The target is a gamma-glutamylcyclotransferase family protein from Azospirillum, possibly a single domain of it.

Target sequence: MDAENRLAVYGTLRLGQPNWRRLLGAAHHLGTHGLDGFRLYDGGSFPYAVPSAGSRIVVDLFAIDAAMLKACDWLEGHPDHYRRRRVVVAGQGAWLYCVEEAAGRPPIAHGDWLRHSRAPAGAA

The starting binder is a helical minibinder of 67 residues: SLEEDVRNMSESEIEIAYMVDGLEGHKKMPKKEFLKKYPGISKNTLNRILFLGRTKYLDELAEKEAQ

Here is the predicted structure of the unmutated complex.
Amino acid sequence: MDAENRLAVYGTLRLGQPNWRRLLGAAHHLGTHGLDGFRLYDGGSFPYAVPSAGSRIVVDLFAIDAAMLKACDWLEGHPDHYRRRRVVVAGQGAWLYCVEEAAGRPPIAHGDWLRHSRAPAGAA
Amino acid sequence: SLEEDVRNMSESEIEIAYMVDGLEGHKKMPKKEFLKKYPGISKNTLNRILFLGRTKYLDELAEKEAQ
């Protein structure tokens, strides 16, 4: 198992979320962690993470293989939609899909897509 | 929610998503080519359509496997 094949996810691939079941259901979950240096933005049906000093997002960390990474690249539209970059989560190197700018999207200040998407009035 | 948005995709949105990604017998039309041809559709709108379409397509594949 290549230790460099970890994926930190913050949206529809989070544990228990729809795309987790589709693509990461067989992956070992390595916990839920905070990741400094990113701010979360509401893209409607899914979120965006943008590099942002002083901000923090909530991620699930997964151990993945090459096939899972390829499938996630396709879903995320890498590199034409999201671009993945190396980050450190809980002391471990991992990939994270992100974009370079907020593009006018509303911020999610607490950084947790699951909390945001479960909010009654705001969920729609 | 993601599930609700996928369920509510219009026929036009599904066609666009599958055409751009080259799914279900469509000839792939790269995203940059699509945006040049249809400048009234923003990059953000197309990115949303494609993500929803990919999610929908994964559901269809899973349904076929279960049969």
């Amino acid at each position: 198992m290549d230790a460099e094949n970890r994926l930190a996810v913050y949206g529809t691939l989070r544990l228990g979320q729809p795309n987790w079941r589709r693509l990461l259901g067989a992956a070992h979950h390595l916990g839920t962690h905070g990741l400094d240096g990113f701010r979360l933005y509401d893209g409607g049906s899914f979120p965006y993470a943008v590099p942002s000093a002083g901000s923090r997002i909530v991620v699930d960390l997964f151990a993945i293989d090459a096939a899972m990474l390829k499938a996630c690249d396709w879903l995320e539209g890498h590199p034409d939609h999201y671009r993945r970059r190396r980050v450190v989560v809980a002391g471990q190197g991992a990939w994270l899909y992100c974009v370079e700018e907020a593009a006018g999207r509303p911020p999610i200040a607490h950084g947790d897509w699951l909390r945001h998407s479960r909010a009654p009035a705001g969920a729609a | 929610s993601l599930e609700e948005d996928v369920r509510n995709m219009s026929e036009s949105e599904i066609e666009i998503a599958y055409m751009v990604d080259g799914l279900e017998g469509h000839k792939k039309m790269p995203k940059k080519e699509f945006l040049k041809k249809y400048p009234g559709i923003s990059k953000n709108t197309l990115n949303r359509i494609l993500f929803l379409g990919r999610t929908k397509y994964l559901d269809e594949l899973a349904e076929k496997e279960a049969q």

The site includes the target's helical residues P18, R22, L23, W74 and L75, and its loop residues T12, S45, F46, D80 and H81. All structures and binding outcomes here are computed, and none has been checked by experiment. Each mutant is compared with the reference, the best binder so far, and substitutions are always in the binder.

## Mutant 1

R54, in helix 4, lies against target W74 and L75 and hydrogen-bonds to the W74 backbone. What does R54->T do?

Prediction: The mutant is far less likely to bind, and the model finds no reliable pose. Threonine is probably too short to supply either the hydrogen bond or the packing.

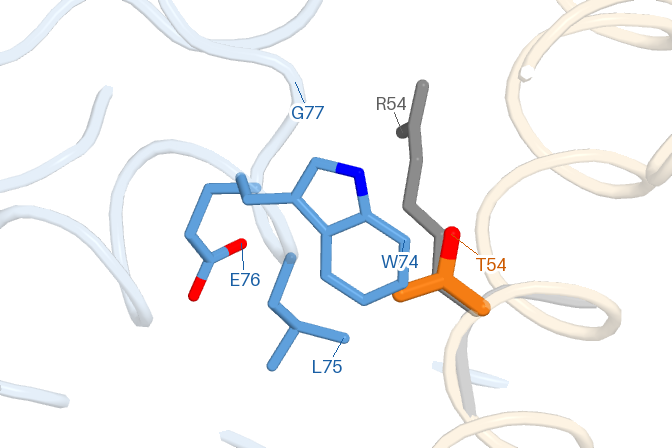
R54->T overlaid on the reference pose near target W74 and L75, with the old side chain gray, the new one orange and target residues blue. These views use one predicted model apiece and draw its polar contacts as dashes; the text goes by what most predictions agree on, which may be fewer bonds.

## Mutant 2

N47, in helix 4, rests against target H81. How does N47->H fare?

Prediction: It is predicted to be strongly deleterious, leaving no dependable binding mode. The ring may not fit where the small amide does.

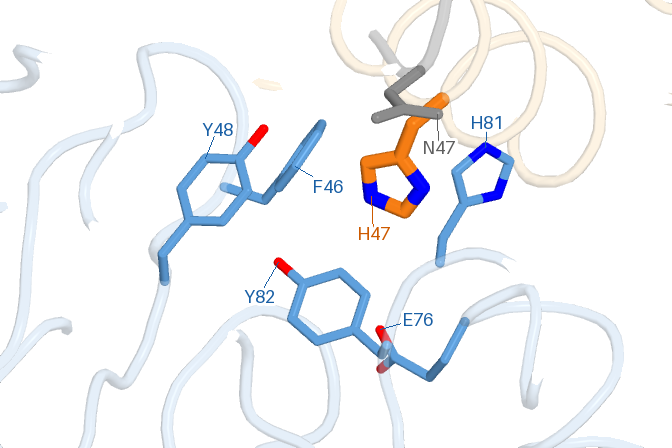
N47->H near target F46, E76 and H81.

## Mutant 3

T55, in helix 4, only grazes target N19, R22 and L75. What follows from T55->V?

Prediction: Predicted affinity is higher, and this becomes the reference. V55 settles against target R22. Replacing a hydroxyl with a methyl preserves size and probably suits arginine's hydrocarbon stem.

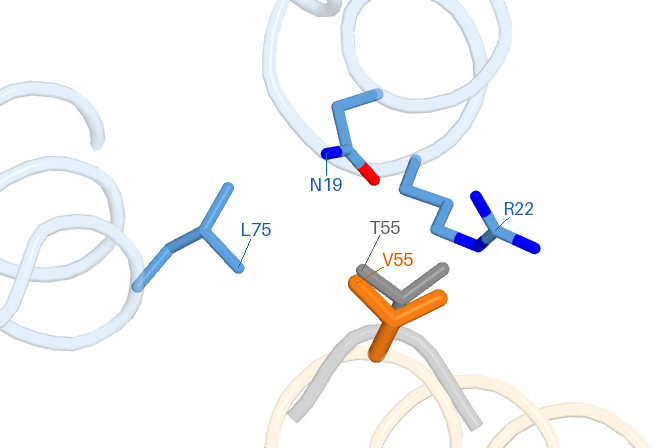
T55->V near target N19, R22 and L75.

## Mutant 4

E3, in helix 1, touches target P18 and forms a salt bridge with R22, while the binder's loop residue L23 meets target W74. What about E3->D/L23->Y?

Prediction: The pair lowers predicted affinity sharply. D3 bridges to target R21 and R22 but loses P18, Y23 still meets W74, and binder R54 gains a hydrogen bond to the target's L75 backbone. Lost packing or tyrosine's bulk could be responsible.

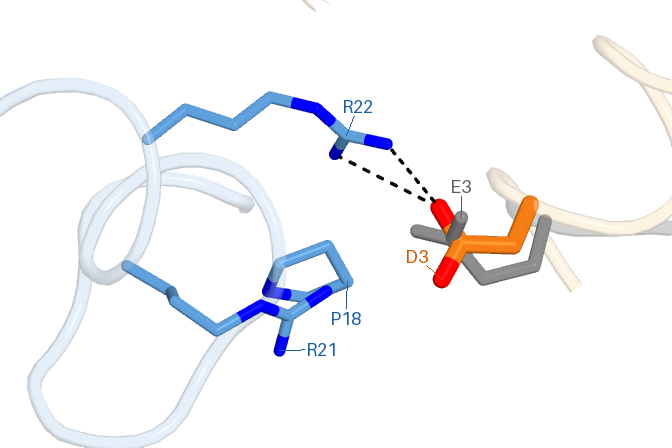
E3->D near target P18, R21 and R22.

## Mutant 5

E3 contacts target P18 and R22, and Y57, in helix 4, leans on target W74. How does E3->V/Y57->F compare?

Prediction: By the model, it is less likely to bind. V3 has no salt bridge and hardly reaches P18, F57 keeps W74, and binder R48 leaves target F46. The lost charge pair is a plausible cause, though the missing hydroxyl may also matter.

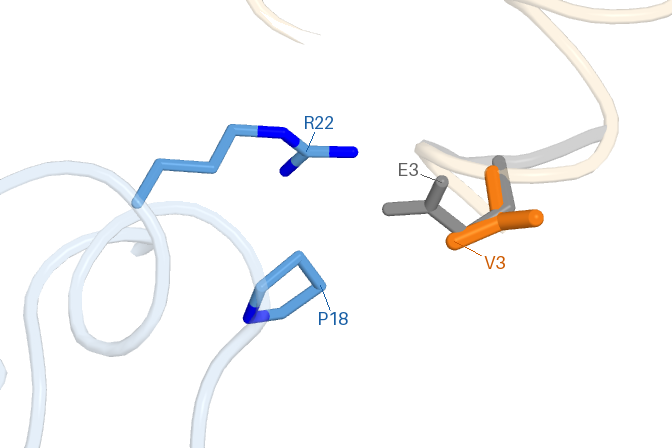
E3->V near target P18 and R22.

## Mutant 6

N47 sits against target H81, and V55 against target R22. What happens with N47->A/V55->Q?

Prediction: Predicted affinity is far lower, with no trustworthy pose. Alanine may leave a gap, or polar glutamine may fit poorly where valine sits; the effects cannot be separated.

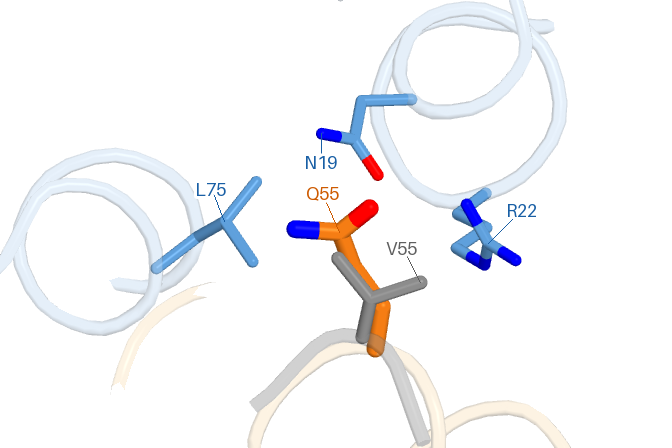
V55->Q near target N19, R22 and L75.

## Mutant 7

A62, in helix 4, makes no lasting contact with the target. What is the effect of A62->E?

Prediction: The model rates it strongly deleterious. E62 forms salt bridges with target R21 and R22, but binder E3 loses P18 and R22, and V55 also loses R22. The new acid seems to compete for an arginine that already has partners.

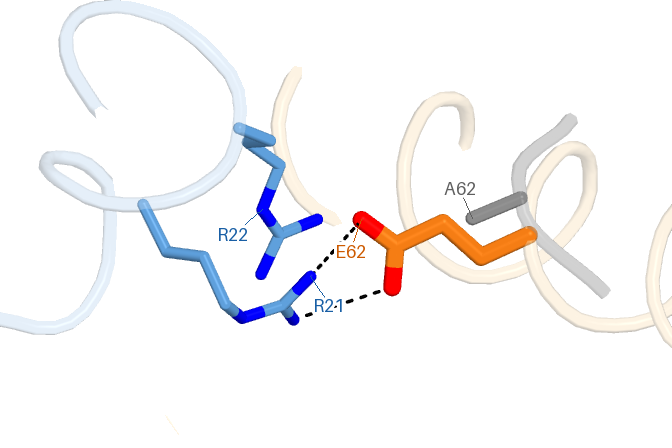
A62->E near target R21 and R22.

## Mutant 8

K31, in helix 3, touches target D80 and hydrogen-bonds to its backbone. What does K31->E do?

Prediction: The substitution is predicted to be neutral, so the reference stays. E31 puts like charges close together, but binder K43 picks up a hydrogen bond to the D80 backbone, which may compensate.

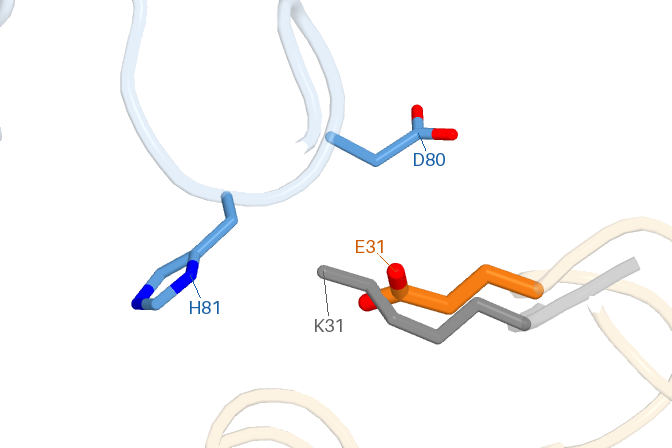
K31->E near target D80 and H81.

## Mutant 9

L2, in helix 1, nestles against target T12, P18 and S45. How does L2->A fare?

Prediction: Predicted affinity falls. A2 reaches only S45. Binder F51 gains target T12, but R48 loses target F46 and V55 loses target R22, suggesting that leucine's bulk helps seat the wider interface.

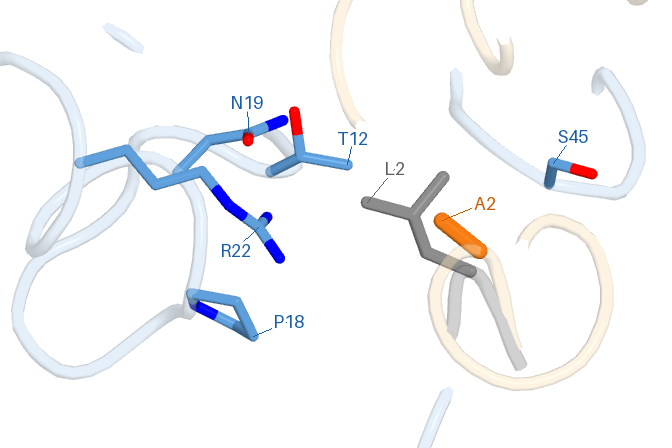
L2->A near target T12, P18 and S45.

## Mutant 10

K31 contacts target D80, whereas K56, in helix 4, has no regular partner on the target. What follows from K31->Y/K56->R?

Prediction: This mutant is much more likely to bind, by the model, and becomes the reference. Y31 lies against D80 without the backbone hydrogen bond, and R56 has no regular partner either. These contacts do not explain the gain, and neither substitution can be credited alone.

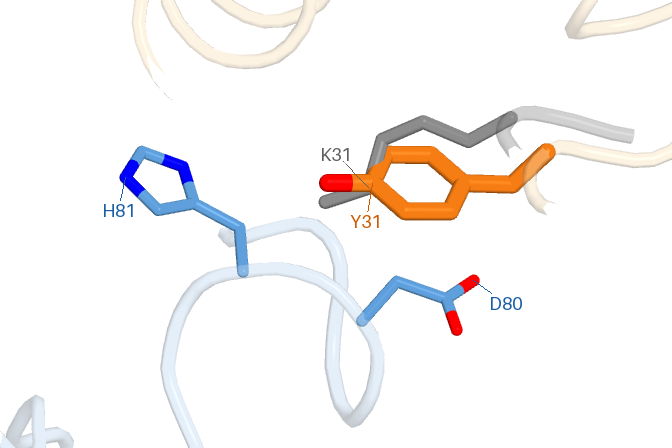
K31->Y near target D80 and H81.

## Mutant 11

L2 touches target T12, P18 and S45, while V6, also in helix 1, makes no consistent target contact. What about L2->V/V6->I?

Prediction: Together they are predicted to be highly deleterious. V2 retains only S45, I6 adds no contact, and binder E3 slips off target P18. As with alanine, short reach at position 2 is a likely cause, though I6 may contribute.

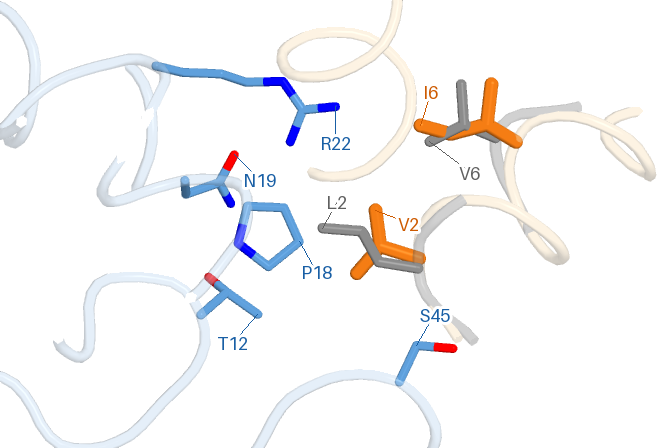
L2->V/V6->I near target T12, P18 and S45.

## Mutant 12

S1, at the binder's N-terminus, brushes target S45, and E3 rests on target P18. How does S1->A/E3->K compare?

Prediction: Predicted affinity is lower. A1 still brushes S45, but K3 has no stable contact; binder V55 and L58 lose target R22 and L23, respectively. The target's nearby arginines may repel lysine, although its effect is not isolated.

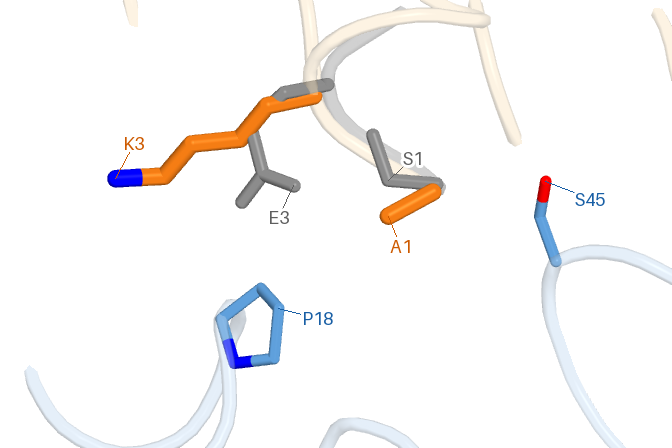
S1->A/E3->K near target P18 and S45.

## Mutant 13

F51, in helix 4, fits against target F46 and L75. What happens with F51->L?

Prediction: Predicted affinity is about the same, and the reference keeps phenylalanine. L51 holds F46 but loses L75. A smaller hydrophobic side chain apparently suffices here.

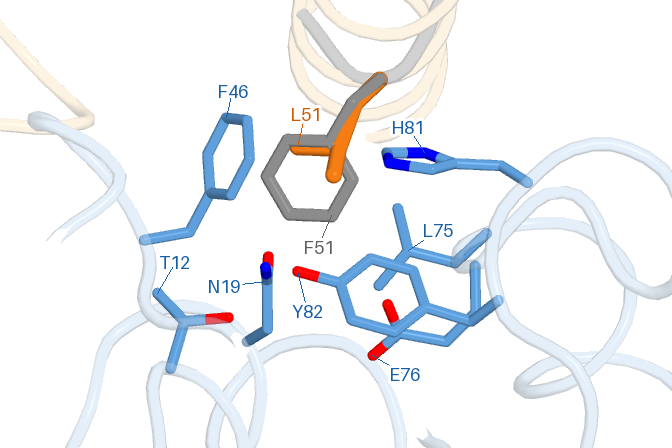
F51->L near target F46, L75 and H81.

## Mutant 14

Y57 lies against target W74. What is the effect of Y57->D?

Prediction: Binding becomes far less likely, and the model cannot place the binder reliably. A short, charged side chain is probably a poor partner for tryptophan's broad ring.

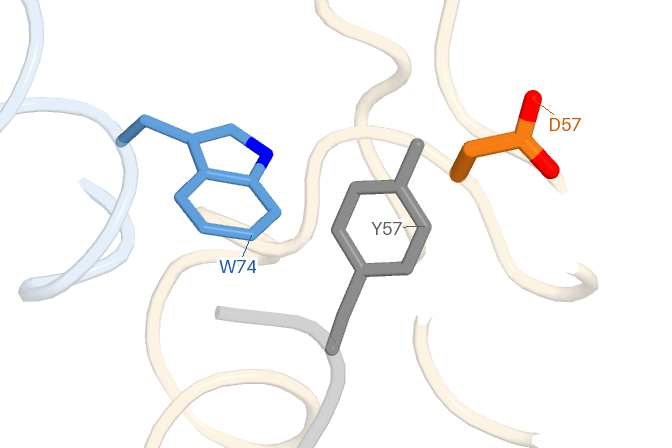
Y57->D overlaid on the reference pose beside target W74.

## Mutant 15

D21, in helix 2, only skims target W74. How does D21->M fare?

Prediction: Predicted affinity drops steeply. M21 contacts W74 and binder R54 gains a hydrogen bond to the target's L75 backbone, but binder L23 loses W74. Methionine may displace a better-fitting partner.

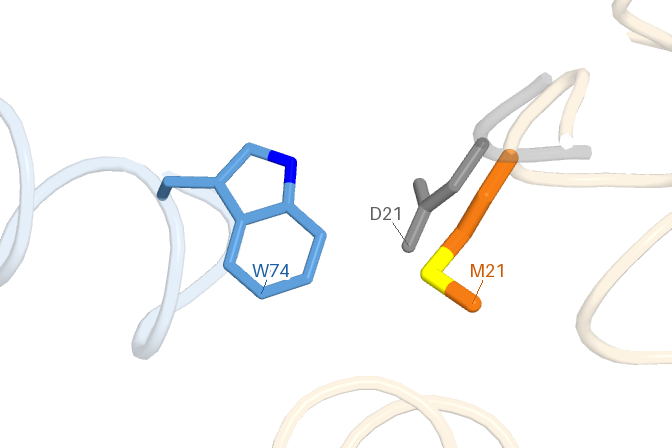
D21->M beside target W74.

## Mutant 16

F51 meets target F46 and L75. What does F51->Q do?

Prediction: It is predicted to be deleterious. Q51 touches F46 and H81 but not L75, and binder L2 shifts from target S45 to F46. Since leucine also loses L75 at no apparent cost, the likelier problem is a polar amide in a hydrophobic spot.

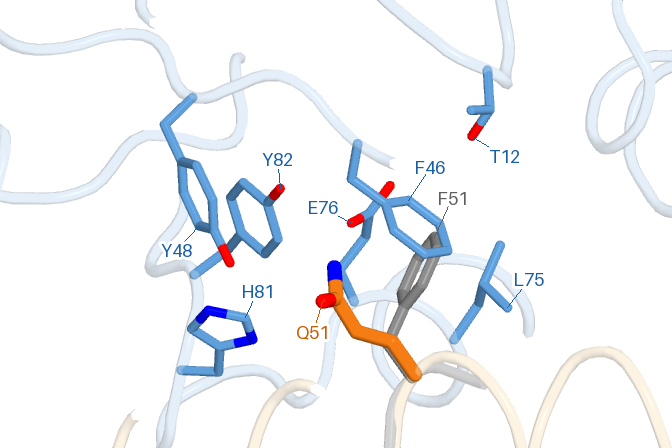
F51->Q near target F46, L75 and H81.

## Mutant 17

N44, in helix 4, makes only slight contact with target A103. What follows from N44->D?

Prediction: The substitution is predicted to be beneficial and is kept. D44 forms a salt bridge with target R105, probably helping by adding a charge pair without adding bulk.

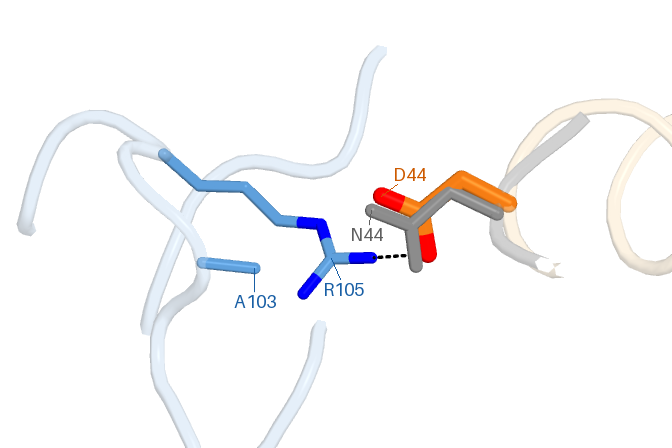
N44->D near target A103 and R105.

## What the target wants

The best design carries K31->Y/N44->D/T55->V/K56->R. Its modelled interface is confident, and its predicted affinity is far higher than the starting binder's.

Final sequence: SLEEDVRNMSESEIEIAYMVDGLEGHKKMPYKEFLKKYPGISKDTLNRILFLGRVRYLDELAEKEAQ

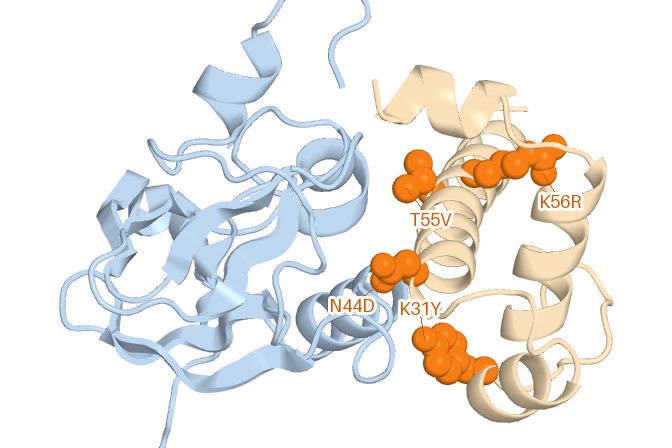
The final complex, with the target pale blue, the binder pale orange and side chains that differ from the start as orange spheres.

The predictions favor an interface built on binder helix 4. R54 supplies packing and a backbone hydrogen bond at target W74, which binder Y57, L58 and L23 also surround. Position 51 needs a hydrophobe, phenylalanine or leucine, against target F46, and asparagine is best retained at position 47 beside target H81.

Around target R22, the model favors binder V55 for packing, with E3 and D59 providing salt bridges. Leucine at position 2 helps seat helix 1 by target T12 and S45, and aspartate at position 44 pairs with target R105. Binder Y31 and R56 are favored as a pair, for unclear reasons.

The predictions argue against shortening binder positions 2 or 54, or introducing histidine at 47, glutamine at 51 or aspartate at 57. They also disfavor crowding target R22 or W74 with new partners, as binder E62 and M21 do, at the expense of existing contacts.